# Editing a minibinder against a Rotaria ADP-ribosyltransferase

The starting design, a 93-residue minibinder, rests its helices 1 and 3 against an NAD(P)(+)--arginine ADP-ribosyltransferase from Rotaria. All structures and outcomes here are computed predictions, untested by experiment.

Target: MNRFTEFELVKQQLTPIAGYWAYPLVSLEQALAPLSSKINELDRSIKEVKKHCVCRSEYGLTLDESAALFLYTMEAGESSFYRILNKTLRNEDRSQAIEWFHYLKLFDTALRKLPSKNGCIWRGVSGDLSKYYNENDIITWWSITSCSLSAKESERFLVPGGASTLFMIECVNGKNISGYSIYRNEKEIVLGIGSKFRVISNALKHGKLNVVHLKELESNGTENVSNESSEPNGASVSLNKRVCSK

Starting design: DKFKKKLVKRIVVLAKILEAFGIDISKLNLSNLDKKSKEELVKIYKSLVDIAKEAYISIISSKKFFKYRESFFKRIFKLILEDSKEIFKEAKK

Modelled complex:
């Protein structure tokens, strides 16, 4: 399993995480200092990613911002940084995310400097998830979500012959981070924390494969709690059902 | 009107899947689907299904998809074909 297939069903509707925008930008080392007891070899990992980063970003990312993206993409099996982060972001106890706020500020600031992708992106996940994505539901994905520009790229992460869900996502604010990853050929598009979607359809299924069609709802990033619905009916149609996150 | 809305959603998904596999659908006019008649939508959907069938035949006739990647396309094609049977049955009402 890697960040393209990492998934955990969230059983409860969660409170948004948005307070990190009030935090100052600090170095990656300072941002992650509170987490040294939770993440093995964190100091070494930070040094390693900074050796691979180039400050000369065409979009004006600082070294610390580039390193924050690079660190997110690193695969280390069960010890992968993104696994610990995304598990925290899906936790019902939202206070556990507070020690991540400096990192989230760096990460989200980096993402906001990148051009937004408006178009179709794909994510393949093991299992039949269609029953958790009912037509017209409003779904929130609480963790950072890695997607691909092509359905072909998503197939490499699916188990042959196993049950699979292919998400077709019409995004408006996906961010191409392939230039900030060891795995440049994966054509990685990231959706930020608290991305919201309307389920257009979950009806396409045959055998062990199903397709869930999602359309991203307009958002101004995580600082825009976008909790404000310009249409009261939109807010009232939000479901009580648990939504899965990547 | 219910069937039209369903058909528009199917057209969008099918078109996006074909594009994701590099299959040319540019000869079809997919603009303003909500403004088209049921009959027009059925014709567009049928054209997309026919294109998918032609692409499937072409791909399975080629030597370069003898691997597991061809298997994923087969799964998608079977899904498209089975869904089309239900759509065409519903269109006859």
């Amino acid at each position: 399993m890697n960040r393209f297939t990492e998934f955990e069903l969230v059983k409860q509707q969660l409170t948004p995480i948005a307070g990190y925008w009030a935090y100052p930008l600090v170095s990656l080392e300072q941002a992650l200092a509170p987490l040294s007891s939770k993440i093995n070899e964190l100091d070494r990992s930070i040094k390693e990613v900074k050796k691979h980063c180039v400050c000369r970003s065409e979009y004006g990312l600082t070294l610390d911002e580039s390193a924050a993206l690079f660190l997110y993409t690193m695969e280390a099996g069960e010890s992968s940084f993104y696994r610990i982060l995304n598990k925290t972001l899906r936790n019902e106890d939202r206070s556990q995310a507070i020690e991540w706020f400096h990192y989230l500020k760096l990460f989200d600031t980096a993402l906001r400097k990148l051009p937004s992708k408006n178009g179709c992106i794909w994510r393949g996940v093991s299992g039949d998830l269609s029953k958790y994505y009912n037509e017209n539901d409003i779904i929130t994905w609480w963790s950072i979500t890695s997607c691909s520009l092509s359905a072909k790229e998503s197939e490499r992460f699916l188990v042959p012959g196993g049950a699979s869900t292919l998400f077709m996502i019409e995004c408006v604010n996906g961010k191409n981070i392939s230039g900030y990853s060891i795995y440049r050929n994966e054509k990685e598009i990231v959706l930020g924390i608290g991305s919201k979607f309307r389920v257009i359809s979950n009806a396409l299924k045959h055998g062990k494969l199903n397709v869930v069609h999602l359309k991203e709802l307009e958002s101004n990033g995580t600082e825009n709690v976008s909790n404000e619905s310009s249409e009261p009916n939109g807010a009232s149609v939000s479901l009580n059902k648990r939504v899965c996150s990547k | 009107d219910k069937f039209k809305k369903k058909l528009v959603k199917r057209i969008v998904v099918l078109a996006k899947i074909l594009e994701a596999f590099g299959i040319d659908i540019s000869k079809l006019n997919l603009s303003n689907l909500d403004k088209k008649s049921k009959e027009e939508l059925v014709k567009i959907y049928k054209s997309l299904v026919d294109i998918a069938k032609e692409a499937y035949i072409s791909i399975i006739s080629s030597k370069k998809f003898f691997k597991y990647r061809e298997s994923f396309f087969k799964r998608i094609f079977k899904l498209i074909l089975e869904d089309s049977k239900e759509i065409f049955k519903e269109a006859k009402k």

Below, residues numbered above 100 are the target's, and the rest are the binder's. Helix 1 crosses strands bearing W122, M168 and H213, while helix 3 follows the loop from L204 to H206 and reaches L209 and E155. Each mutant is made from, and compared with, the best design so far, called the reference.

## The target's strands and neighboring loops

V to S at position 12 would impair recognition of the target. True? True, predicted recognition is greatly impaired. V12, on helix 1, only grazes E170 and H213, yet the mutant has no reliable pose. Such slight contact does not explain the loss.

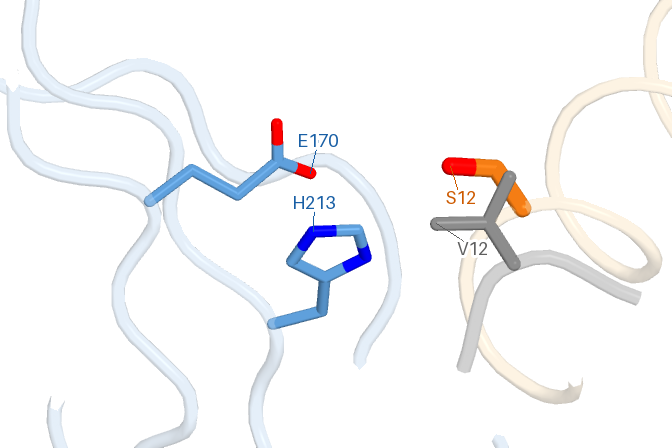
V to S at position 12 near E170 and H213, with the old side chain gray, the new one orange and target residues blue. Dashes in these pictures mark polar contacts in a single prediction; the text follows the consensus of the predictions, so the two can differ.

How would I to M at position 76, with E to N at 82, change the interaction? It likely wouldn't change it. On helix 3, M76 trades L209 for L166 and V211, and N82 trades packing on H206 for a hydrogen bond to the K205 backbone. Contacts from I17 to W122, F21 to K152 and R75 to G162 disappear, so gains and losses may cancel.

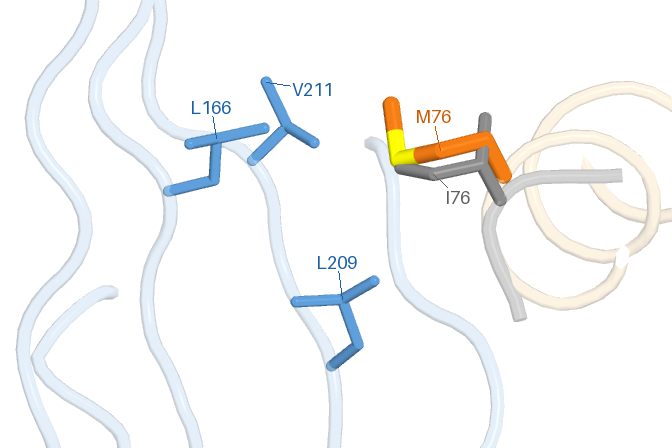
I to M at position 76, with L166, L209 and V211.

Does R to F at position 75, with K to Q at 78, enhance binding? No, predicted binding falls sharply, and the pose becomes uncertain. R75 hydrogen-bonds to the G162 backbone and lies against L209, whereas K78 only brushes H206. A phenyl ring cannot donate that bond, which may contribute, though neither edit is tested alone.

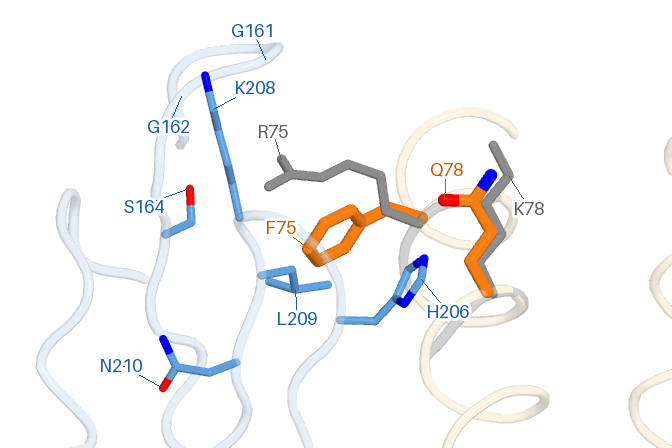
R to F at position 75 and K to Q at 78, overlaid on the reference pose near G162, H206 and L209.

## Around the target's K152 and E155

Do R to K at position 69 and F to L at 72 make this a weaker binder? Yes, weaker in the prediction. K69 settles against E155, which R69 only skims, but L72 exchanges the ring's contacts with E155 and L209 for L158. F21 also leaves K152, and R75 loses its bond to G162, suggesting a disturbance beyond the edited sites.

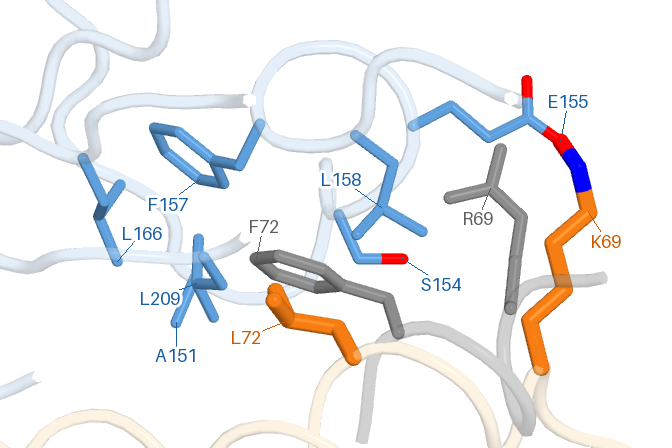
F to L at position 72 and R to K at 69, with E155, L158 and L209.

Is F to S at position 21, with R to Y at 69, beneficial, detrimental or neutral? Detrimental, by prediction. F21 leans on K152, but neither S21 nor Y69 holds a lasting contact. R10 gains A203 and F72 gains A151, while the bond from R75 to G162 goes. Serine may be too small to replace the ring.

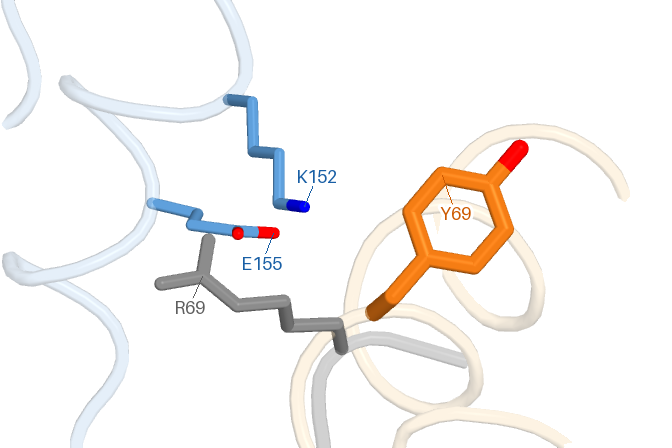
R to Y at position 69, with K152 and E155.

V to L at position 12, with F to K at 21, would impair recognition. True? True, modelled recognition suffers badly, and no dependable pose emerges. Leucine adds bulk near E170 and H213, while lysine puts a positive charge near K152. Either could be responsible.

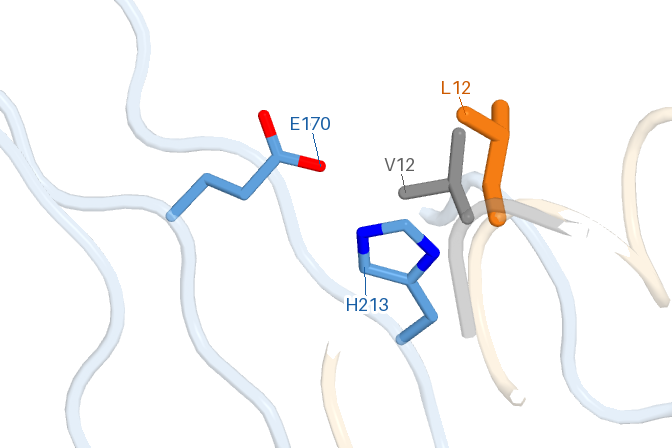
V to L at position 12, with E170 and H213.

How would F to H at position 21, with D to T at 83, change the interaction? It is expected to weaken it greatly, leaving the binder's placement uncertain. The original residues touch K152 and L204, respectively. Histidine keeps a ring but is more polar, and β-branched threonine suits helices poorly, so both are suspects.

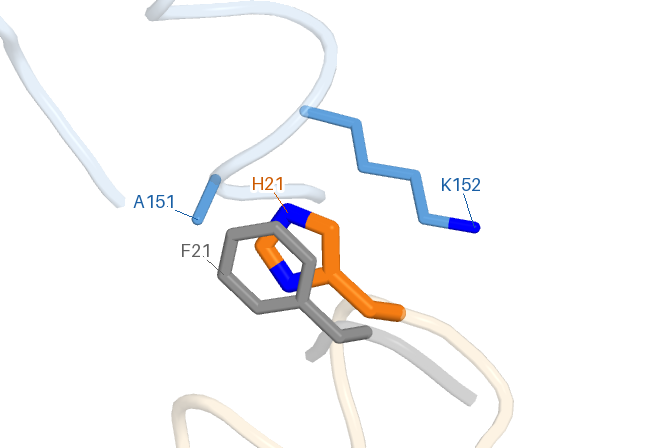
F to H at position 21, overlaid on the reference pose near A151 and K152.

## The target's E135 and H206

Does K to R at position 9, with K to Y at 78, enhance binding? No, it reduces predicted binding. R9 keeps the salt bridge to E135 and the packing on I200, and Y78 rests on H206. However, K16 leaves C120, I17 leaves W122 and R75 releases G162, perhaps outweighing the local gain.

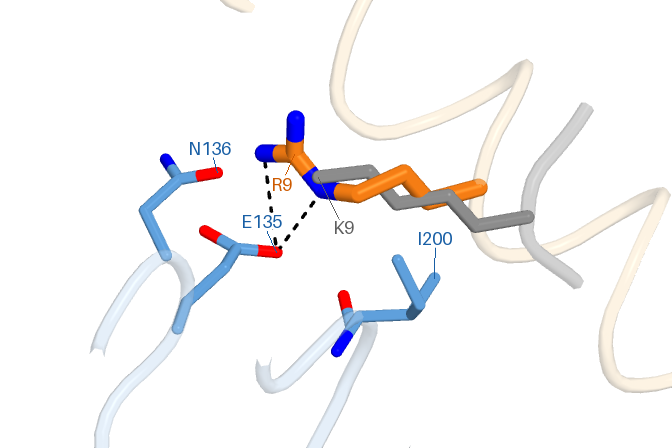
K to R at position 9, with E135, N136 and I200.

Does K to H at position 9, again with K to Y at 78, make the binder weaker? Yes, it is computed to be weaker. The shorter, mostly neutral H9 gives up E135 and I200 for packing on S201 and a hydrogen bond to H213. Y78 hardly reaches H206. Since both position 9 mutants carry Y78, the tyrosine could be their shared liability.

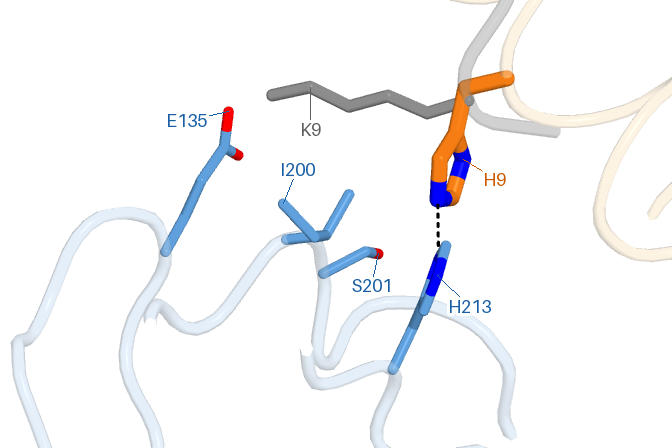
K to H at position 9, with E135, I200, S201 and H213.

Which label fits E to H at position 82: beneficial, detrimental or neutral? Beneficial, in the prediction, and this mutant becomes the reference. Both residues pack against H206, so no new partner explains the gain. An imidazole ring may suit that histidine better than a carboxylate does.

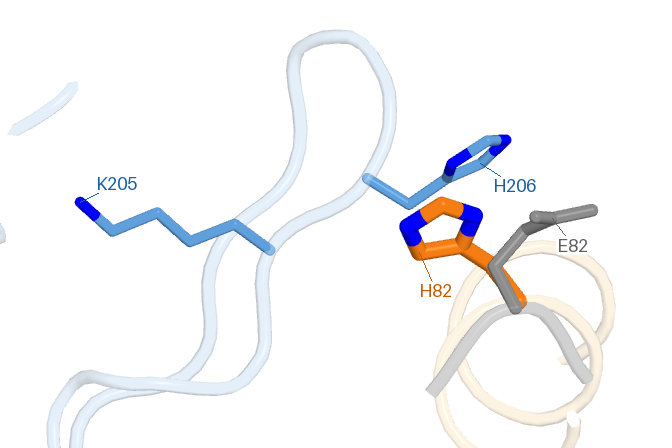
E to H at position 82, with K205 and H206.

## The target's W122 patch and the helix 3 face

A to S at position 20, with E to K at 86, would impair recognition. True? Not true; predicted recognition improves, and both edits carry forward. S20 keeps alanine's contact with W122, adds S150 and A151, and hydrogen-bonds to the A151 backbone. K9 also gains a bond to the I200 backbone. Position 86 makes no lasting contact either way, so serine is the likelier contributor, though a charge effect remains possible.

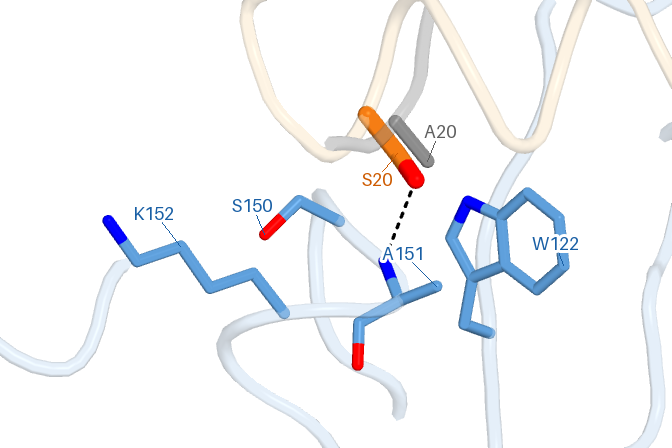
A to S at position 20, with W122, S150 and A151.

How would S to Y at position 20, with H to W at 82, change the interaction? It would weaken the modelled interaction. Y20 touches the same three residues but loses the bond to A151, and F21 slips off K152. W82 still meets H206. The larger rings add no packing partners and may crowd their sites.

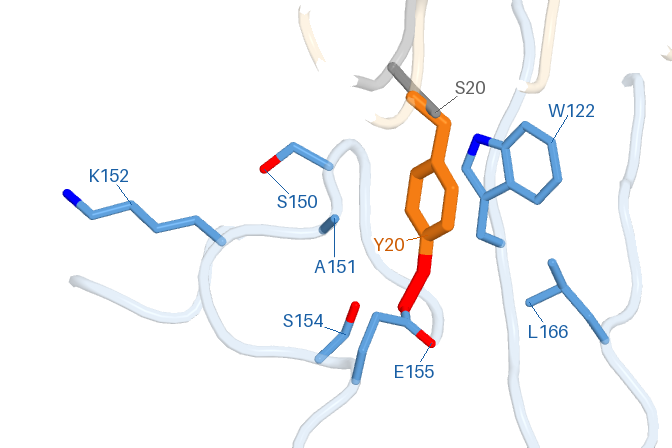
S to Y at position 20, with W122, S150, A151 and K152.

Does I to L at position 17, with F to L at 72, enhance binding? Yes, predicted binding improves, giving a new reference. L17 stays on W122. F72 by now touches E155, F157, L158 and L209; L72 keeps only E155 but adds a backbone hydrogen bond to it. F21 gains A151, while I76 leaves L209. L72 fared worse alongside K69, so its value may depend on context, or L17 may supply the gain.

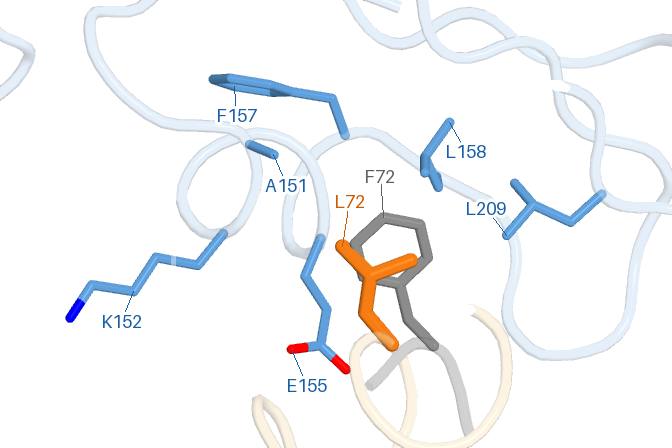
F to L at position 72, with E155, F157, L158 and L209.

Do V to S at position 13 and L to Y at 17 make this a weaker binder? Yes, much weaker by prediction, and the pose shifts. V13 nestles against M168, L204 and H213, whereas S13 only hydrogen-bonds to H213. Y17 abandons W122 for M168, L204 and V211. K9 trades I200 for N136, R10 trades L204 for A203, and K16 gains E170. Helix 1 appears to lose its hydrophobic seating.

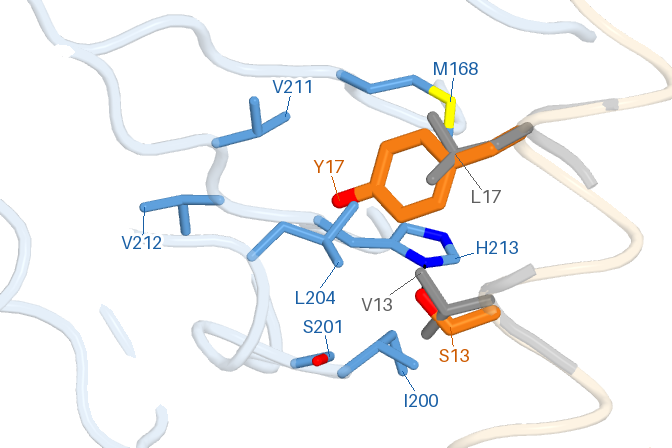
L to Y at position 17 and V to S at 13, with the old binder overlaid on the new pose near M168, L204 and H213.

Is Y to K at position 68 beneficial, detrimental or neutral? Neutral, as modelled, so the reference stands. Y68, on helix 3, has no persistent target contact, and K68 only grazes E155, apparently too lightly for the opposite charges to matter.

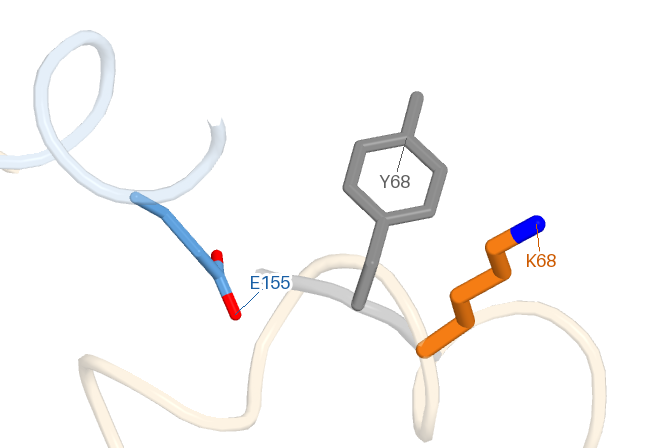
Y to K at position 68, with E155.

R to Y at position 75, with L to F at 79, would impair recognition. True? True, predicted recognition drops steeply. Y75 exchanges hydrogen bonds to G162 and S164, and packing on L209, for contact with L158 and K208. F79 stays on the L204 to H206 loop but swaps L209 for V211. S20 loses its A151 bond, and a backbone bond replaces its packing on S150. Losing arginine's polar reach is again a plausible cause.

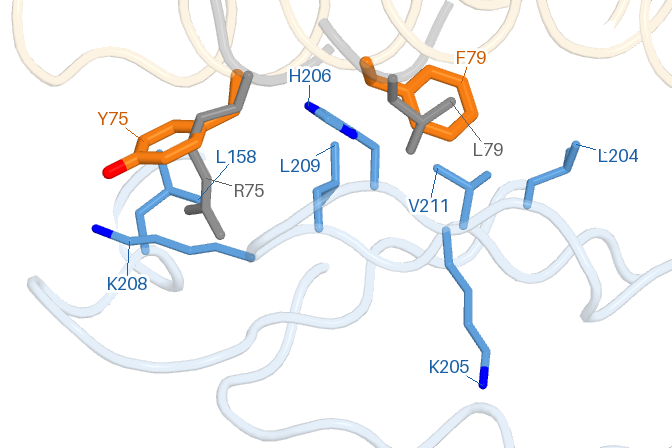
L to F at position 79 and R to Y at 75, with L158, L204, K208 and L209.

## The whole interface

The best design carries I to L at position 17, A to S at 20, F to L at 72, E to H at 82 and E to K at 86. It is predicted to be far better than the start, with a confidently modelled interface.

Final design: DKFKKKLVKRIVVLAKLLESFGIDISKLNLSNLDKKSKEELVKIYKSLVDIAKEAYISIISSKKFFKYRESLFKRIFKLILHDSKKIFKEAKK

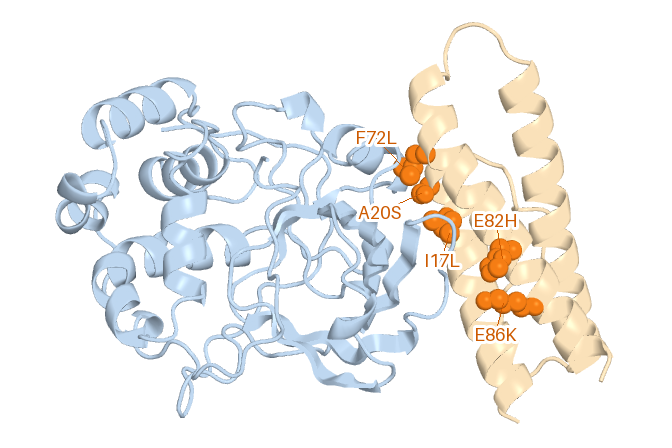
The final complex, with the target pale blue, the binder pale orange and side chains that differ from the start as orange spheres.

On helix 1, the predictions favor compact hydrophobic residues: V13 against M168, L204 and H213, L17 against W122, and V12 despite its slight contact. They also favor K9 by E135, a small hydrogen-bonding S20 by A151, and F21 against K152. K16 adds packing across C120, W122 and M168.

On helix 3, they favor L72 by E155 in this combination, R75 bonding to G162 and S164, L79 along the L204 to H206 loop, and H82 against H206, the only improvement traced to a single edit.

They disfavor serine at 12. Judging less surely from paired edits, they also disfavor polar residues at 13 and 21, tyrosine at 17, 20 and 78, and aromatic rings in place of R75.